The target was a nicotinamide-nucleotide amidohydrolase family protein from Streptomyces.

Target sequence: MTEAARVLALLAERGQTLAVAESLTGGLVAAELTGVPGASASFRGSVTAYATALKHELLGVDEALLAERGAVDPEVASQMAAGVRARLGADWGIATTGVAGPDPQDGQPVGTVYVAVAGPAGTVAGSAGEASPTGSPAGSRAGSPTGKVVPLRLNGDRGEIRRESVRIVLALLHGELSGNARAQDTEQNGGN

Starting minibinder: GKHTEEEMRDLELELGIEFEDPEEYYEDPIEILERMVEIEKERGDEENYEKYKRLLELYKKAAQ

Modelled complex:
């Protein structure tokens, strides 16, 4: 069973949905998910915001941030995940942005990658509070209660960097879904 | 420790993945590495499976 299949199974068990924002991966995350039979039960859709301006136009990433730091930035990744989650009306959003090469971009060397996840308020591991299960994130930042960003340096050629970004963003989401599911199971499994 | 950090960096270089600024977000690398161990096990890549297992062990130790 692939990582995409495991993620989709967990989402289906929870009755939850997923939206995807992609830059460097160019649609490969969505392709991996839609390759799983029955993906439409949980996968709502994706946005390939490849040009920098489209990150604002389609996903609502802050224009001043993009102008100041470019597209390859942890806060941009965070806002992409939150933005696609909100715009496509999903419970979860994930995002990839970075430099696949062969040339550097936005002042960042080849292999600089940020992967991000945004979930319902109070569901991302490391959050302290009990938040409403239906709450929307008020904003996204690295380490915020509603989302996480993982900064990476990946090696290899353009294809390897793109494929590894797919694996890692799905692994990040899987970890969030598994942590949340275990907490819920503990509360419910008291009576056999 | 210093030896643990050196080994972590060596393994990251060999695997072609480096977690930037891990001191702030140790739990995130641990979550990802747990999945990477299982992914490599399922692929039958014994060498990378053992490297990810060791790297995961070191990250868990660093998070203590």

All structures and substitution effects described here were inferred from computational predictions, not measured.

## Mutant 1: I17→F and F19→V

Replacing two binder strand residues, I17→F and F19→V, gave a predicted loss of affinity. In the parent, I17 lay against target L152, L154 and I168, and F19 against V150 and L152. The mutant could not be placed reliably. Both positions remained nonpolar, suggesting that shape mattered as well as hydrophobicity.

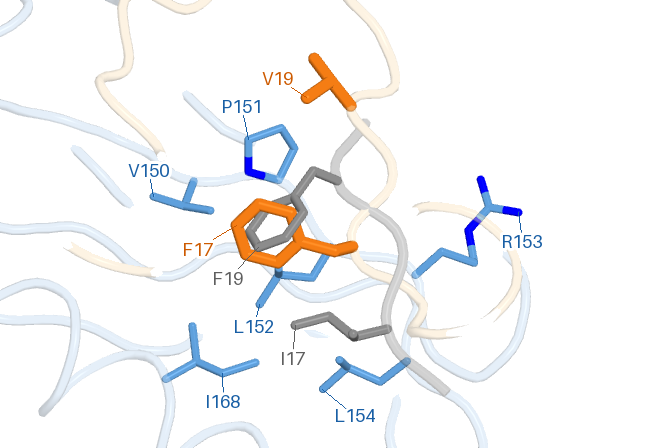
I17→F and F19→V near target V150, L152, L154 and I168, with old side chains gray, new ones orange and target residues blue. Here and below, any dashes link polar atoms that lie close in one sampled model; the description keeps to bonds found in a majority of the models.

## Mutant 2: E18→D and E20→F

The pair E18→D and E20→F was expected to reduce affinity. Binder E18 and E20 had made backbone hydrogen bonds to target R153 and P151, respectively, and E20 also formed a salt bridge with R153. No dependable complex emerged. Aspartate's low strand propensity or the bulky ring may have disturbed the pairing.

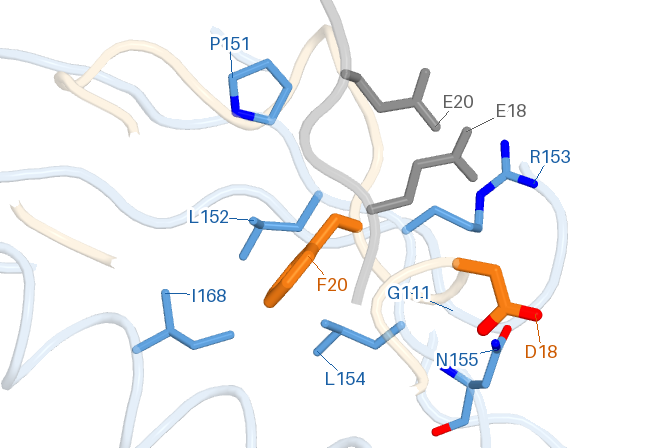
E18→D and E20→F, overlaid on the parent's pose, beside target P151, L152 and R153.

## Mutant 3: I17→L and I39→V

With I17→L and I39→V, predicted affinity fell, and the starting design remained the parent. Binder I17 had occupied the nonpolar patch around target L154, while I39 touched target E3. The mutant's placement was uncertain, so contacts could not explain the cost of these conservative changes.

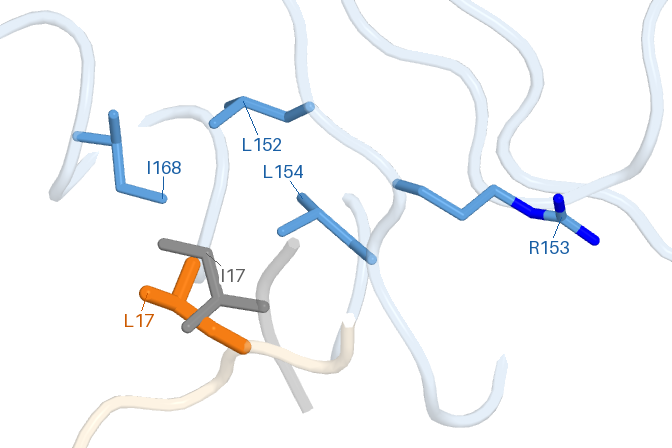
I17→L near target L152, L154 and I168.

## Mutant 4: E27→P and E31→K

In the binder's second helix, E27→P and E31→K brought a large predicted gain, and this mutant became the parent. E27 had lacked a stable contact, whereas P27 rested against target K148, V150 and L172. K31 kept the contact with target G175 while removing a negative charge near target E176. Added nonpolar packing and relief of repulsion could each have helped.

The binder also shifted. Its G16 switched backbone partners from target N155 to R153, its E18 gained a backbone bond to P151, and its I17 left L154 and I168 for V150.

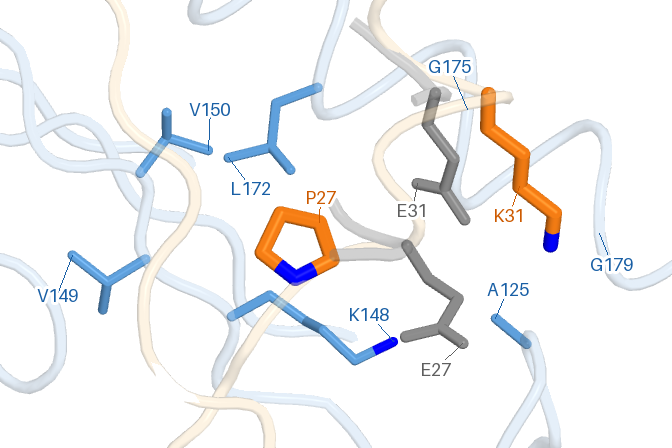
E27→P and E31→K near target K148, V150, L172 and G175.

## Mutant 5: P27→E and R35→K

The reversion P27→E, combined with R35→K, was expected to reduce affinity sharply. Binder R35 had formed a salt bridge with target E3, hydrogen-bonded to H174 and leaned on A171. No reliable arrangement was found for the mutant. Lysine preserves charge but lacks arginine's broad hydrogen-bonding group; this, or losing the proline's packing, may have been responsible.

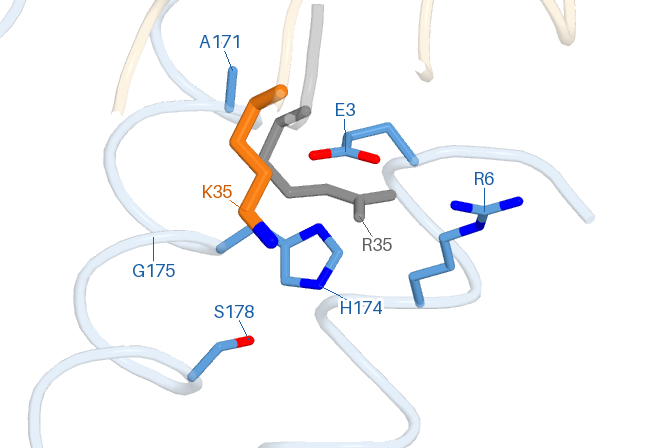
R35→K near target E3, A171 and H174.

## Mutant 6: I17→V and R35→I

A large predicted loss followed I17→V and R35→I. Binder I35 still touched target A171 and H174, but gave up the salt bridge to E3 and the hydrogen bond to H174. The binder moved, bringing its V17 against target L154 and E164 and breaking the backbone bond from its Y25 to target V149. The missing arginine interactions were a plausible cause, though neither substitution was isolated.

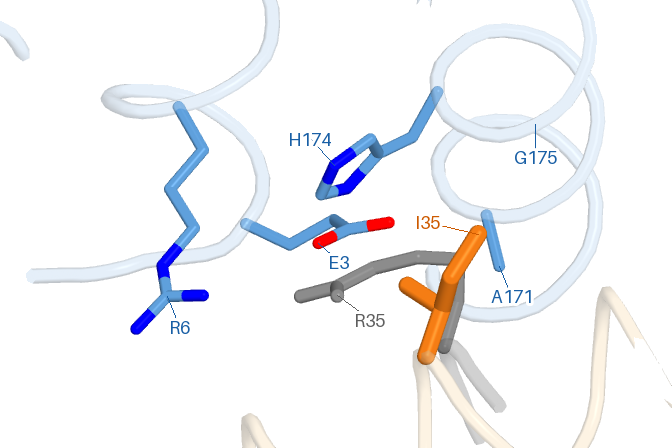
R35→I beside target E3, R6, A171 and H174.

## Mutant 7: R35→K and R43→Y

Together, R35→K and R43→Y greatly lowered predicted affinity. Binder R43 had lain against the like-charged target R167, so a neutral ring might have eased repulsion. Yet the complex could not be modelled with confidence. The result again fitted a preference for arginine at binder position 35, although the tyrosine could also have contributed.

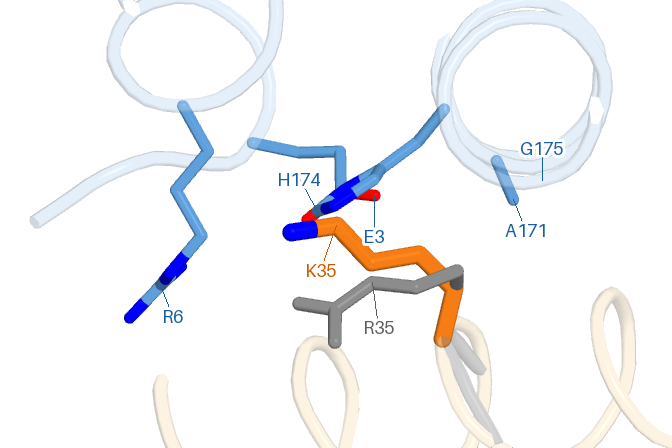
R35→K, overlaid on the parent's pose, near target E3, A171 and H174.

## Mutant 8: Y26→Q and R43→Y

Pairing Y26→Q with R43→Y produced a large predicted loss. Binder Y26 had only grazed target K148, and R35 was intact, yet the mutant had no well-defined placement. The old contacts offered little explanation, unless R43's packing against target R167 was worth more than their charges suggested.

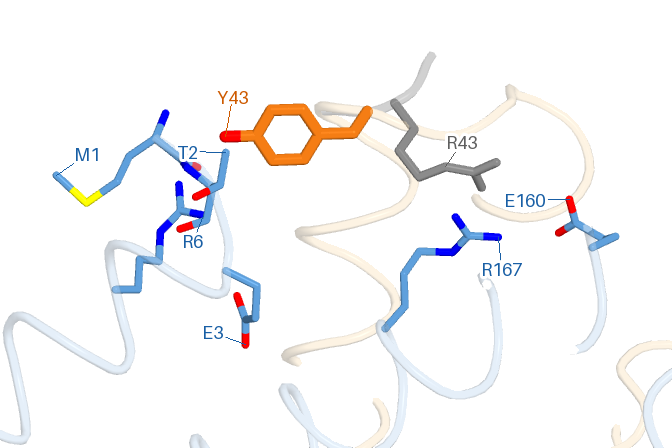
R43→Y, overlaid on the parent's pose, near target E3, R6 and R167.

## Mutant 9: Y25→N and D28→T

The substitutions Y25→N and D28→T were expected to enhance affinity, and both were carried forward. Binder Y25 had made a backbone bond to target V149, whereas N25 merely brushed K148. Binder D28 had no persistent partner, and T28 lightly touched target K148, V150 and L172.

The gain may have owed more to an accompanying shift. Binder G16 recovered its backbone bond to target N155, and binder I17 returned to L154 and I168, while the G16 and E18 bonds acquired in mutant 4 disappeared.

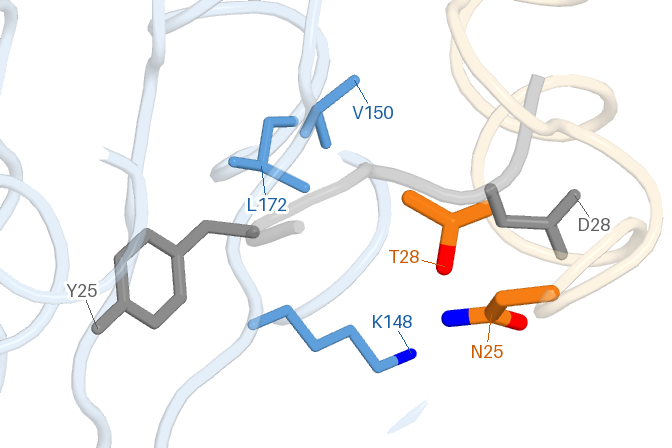
Y25→N and D28→T near target K148, V150 and L172, with the old binder overlaid on the new pose.

## Mutant 10: E20→V and E42→D

Predicted affinity rose with E20→V and E42→D, making this mutant the parent. Binder V20 lost the salt bridge to target R153 but kept the backbone bond to P151 and the packing against P151 and L152. The shorter binder D42 preserved the salt bridge to target R6. No new contact accounted for the gain; possibly valine, which favors extended backbones, better suited this nonpolar spot at the strand's end.

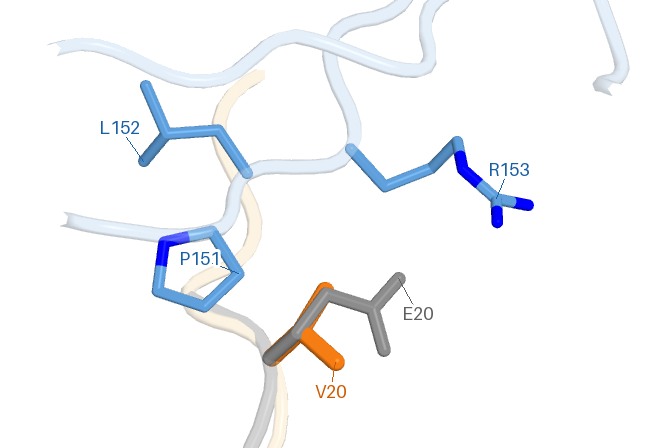
E20→V beside target P151, L152 and R153.

## Mutant 11: E18→Q and V20→A

Introducing E18→Q and V20→A led to a large predicted loss. Both backbone hydrogen bonds survived, but binder Q18 no longer lay against target R153, and binder A20 did not reach target L152. Backbone pairing apparently needed side-chain support, and removing a negative charge near R153 may have added to the cost.

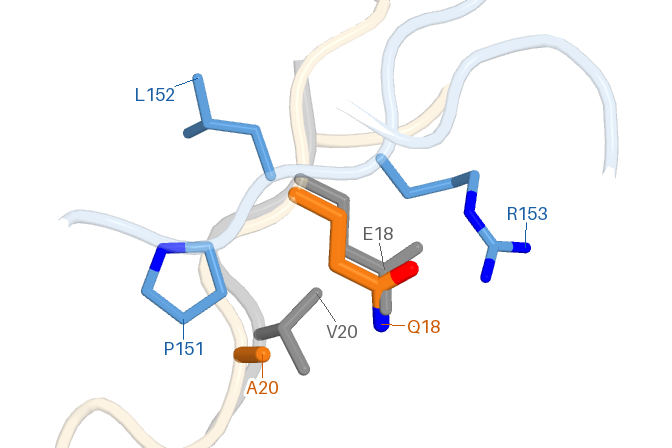
E18→Q and V20→A beside target P151, L152 and R153.

## Mutant 12: I17→V and I39→M

The combination of I17→V and I39→M yielded a predicted gain and became the parent. Binder V17 retained target L154 and I168 and added E164. Binder M39 retained target E3 and reached R167, probably through its longer, flexible side chain. Nearby, binder M36 gained contact with target I168. Valine was thus acceptable at position 17 in this setting, which pointed toward R35→I as the liability in mutant 6.

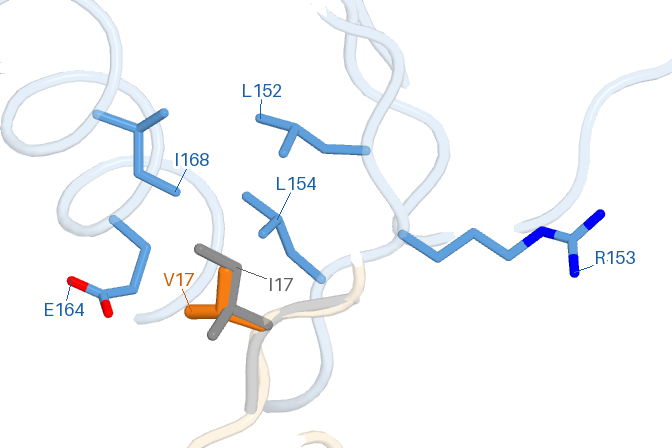
I17→V near target L154, E164 and I168.

## Mutant 13: M36→E and D42→W

Affinity was expected to drop steeply with M36→E and D42→W. Binder M36 had rested on target R167 and I168, and binder D42 had paired with target R6. The mutant gave no trustworthy complex. Placing a charge against nonpolar I168 and replacing a salt bridge partner with a bulky ring were both plausible penalties.

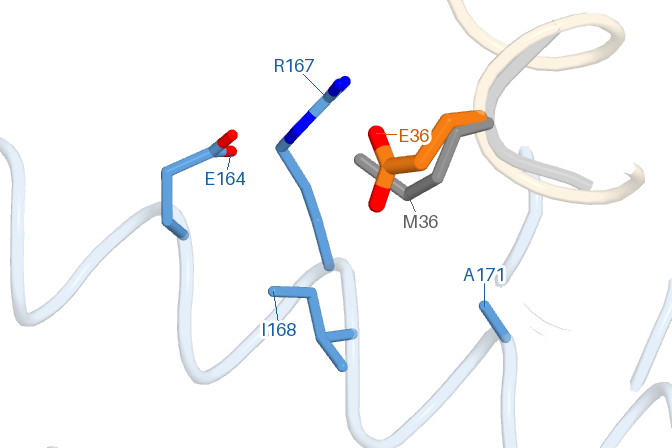
M36→E, overlaid on the parent's pose, near target E164, R167 and I168.

## Mutant 14: V20→W and K31→R

For V20→W with K31→R, the prediction was a loss of affinity. Binder W20 kept its bond and packing to target P151 but, despite its size, lost L152. Binder R31 still touched target G175 but lacked the salt bridge that K31 made with target E176 in the parent. Either missing contact could have mattered.

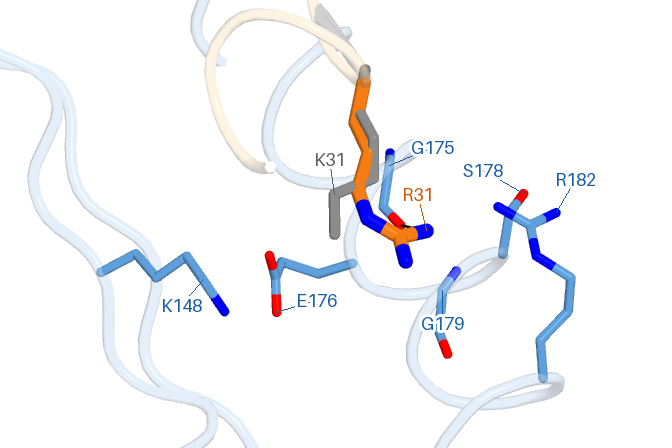
K31→R near target K148, G175 and E176.

## Mutant 15: G16→A and V20→M

G16→A and V20→M were expected to reduce affinity greatly. In the parent, binder G16 and V20 flanked the strand with backbone bonds to target N155 and P151. The mutant's position remained unresolved. Glycine may have allowed a loop conformation unfavorable for alanine, or methionine may have fitted less well than compact valine.

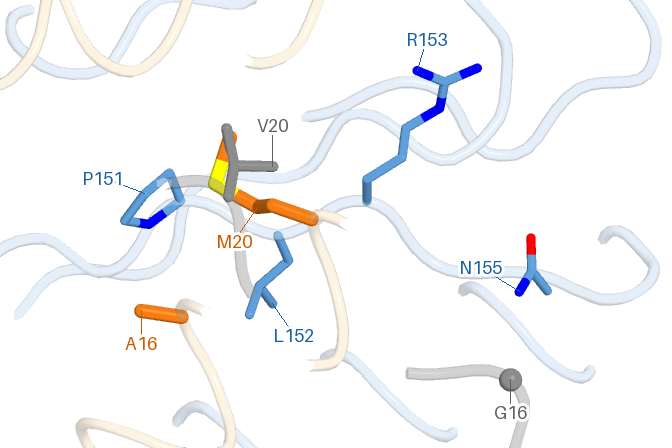
G16→A and V20→M near target P151, L152 and N155.

## Mutant 16: L15→R and D42→S

The substitutions L15→R and D42→S resulted in a large predicted loss. Neither residue at binder position 15 engaged the target consistently. Binder S42 only skimmed target R6, where aspartate had made a salt bridge, and the binder shifted, losing the bond between its G16 and target N155. The lost charge pair was a likely contributor, though an indirect effect of R15 remained possible.

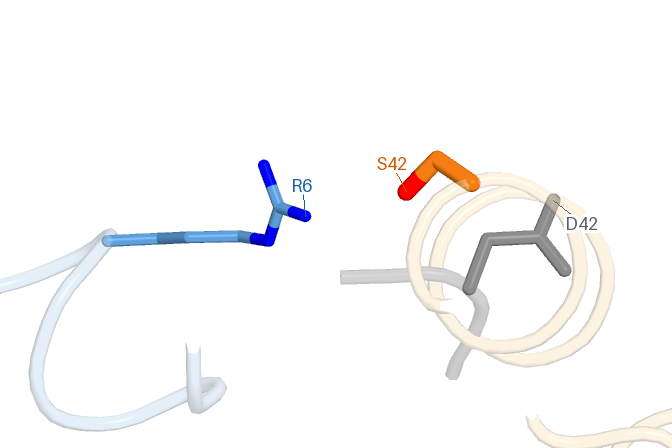
D42→S beside target R6, with the old binder overlaid on the new pose.

## The resulting design

Mutant 12 was the best design overall, with a confidently modelled interface and a large predicted gain over the start. It carried I17→V, E20→V, Y25→N, E27→P, D28→T, E31→K, I39→M and E42→D.

Final sequence: GKHTEEEMRDLELELGVEFVDPEENYPTPIKILERMVEMEKDRGDEENYEKYKRLLELYKKAAQ

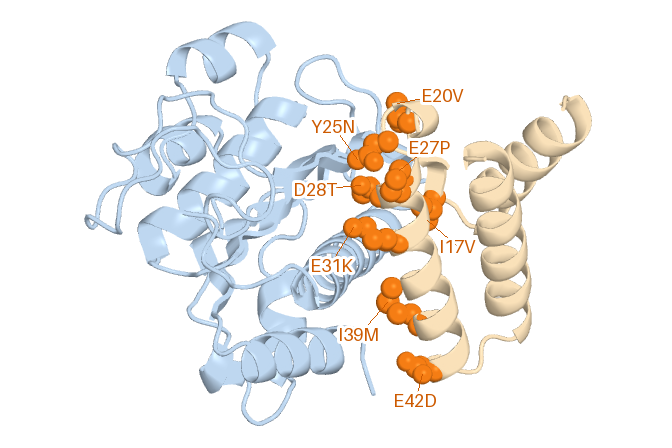
The final complex, with the target pale blue, the binder pale orange and side chains differing from the start as orange spheres.

The predictions favored a binder whose G16, E18 and V20 paired through the backbone with target N155, R153 and P151. Valine or isoleucine at binder position 17, phenylalanine at 19 and valine at 20 covered the adjoining nonpolar surface, while glutamate at 18 lay against target R153.

Along the binder's second helix, they favored nonpolar I32, M36 and M39 against the target helix spanning R167 to L172, bordered by complementary charges: binder K31 with target E176, R35 with E3, and an acidic residue at 42 with R6. Proline at 27 accompanied a large predicted gain, although it was not among the final contacts.

Because substitutions came in pairs, individual penalties remained inferences. The predictions disfavored combinations that replaced binder G16, E18 or R35, put leucine or phenylalanine at 17, exchanged V20 for a smaller or bulkier residue, introduced an acid at 36, removed the acid at 42, or placed tyrosine at 43.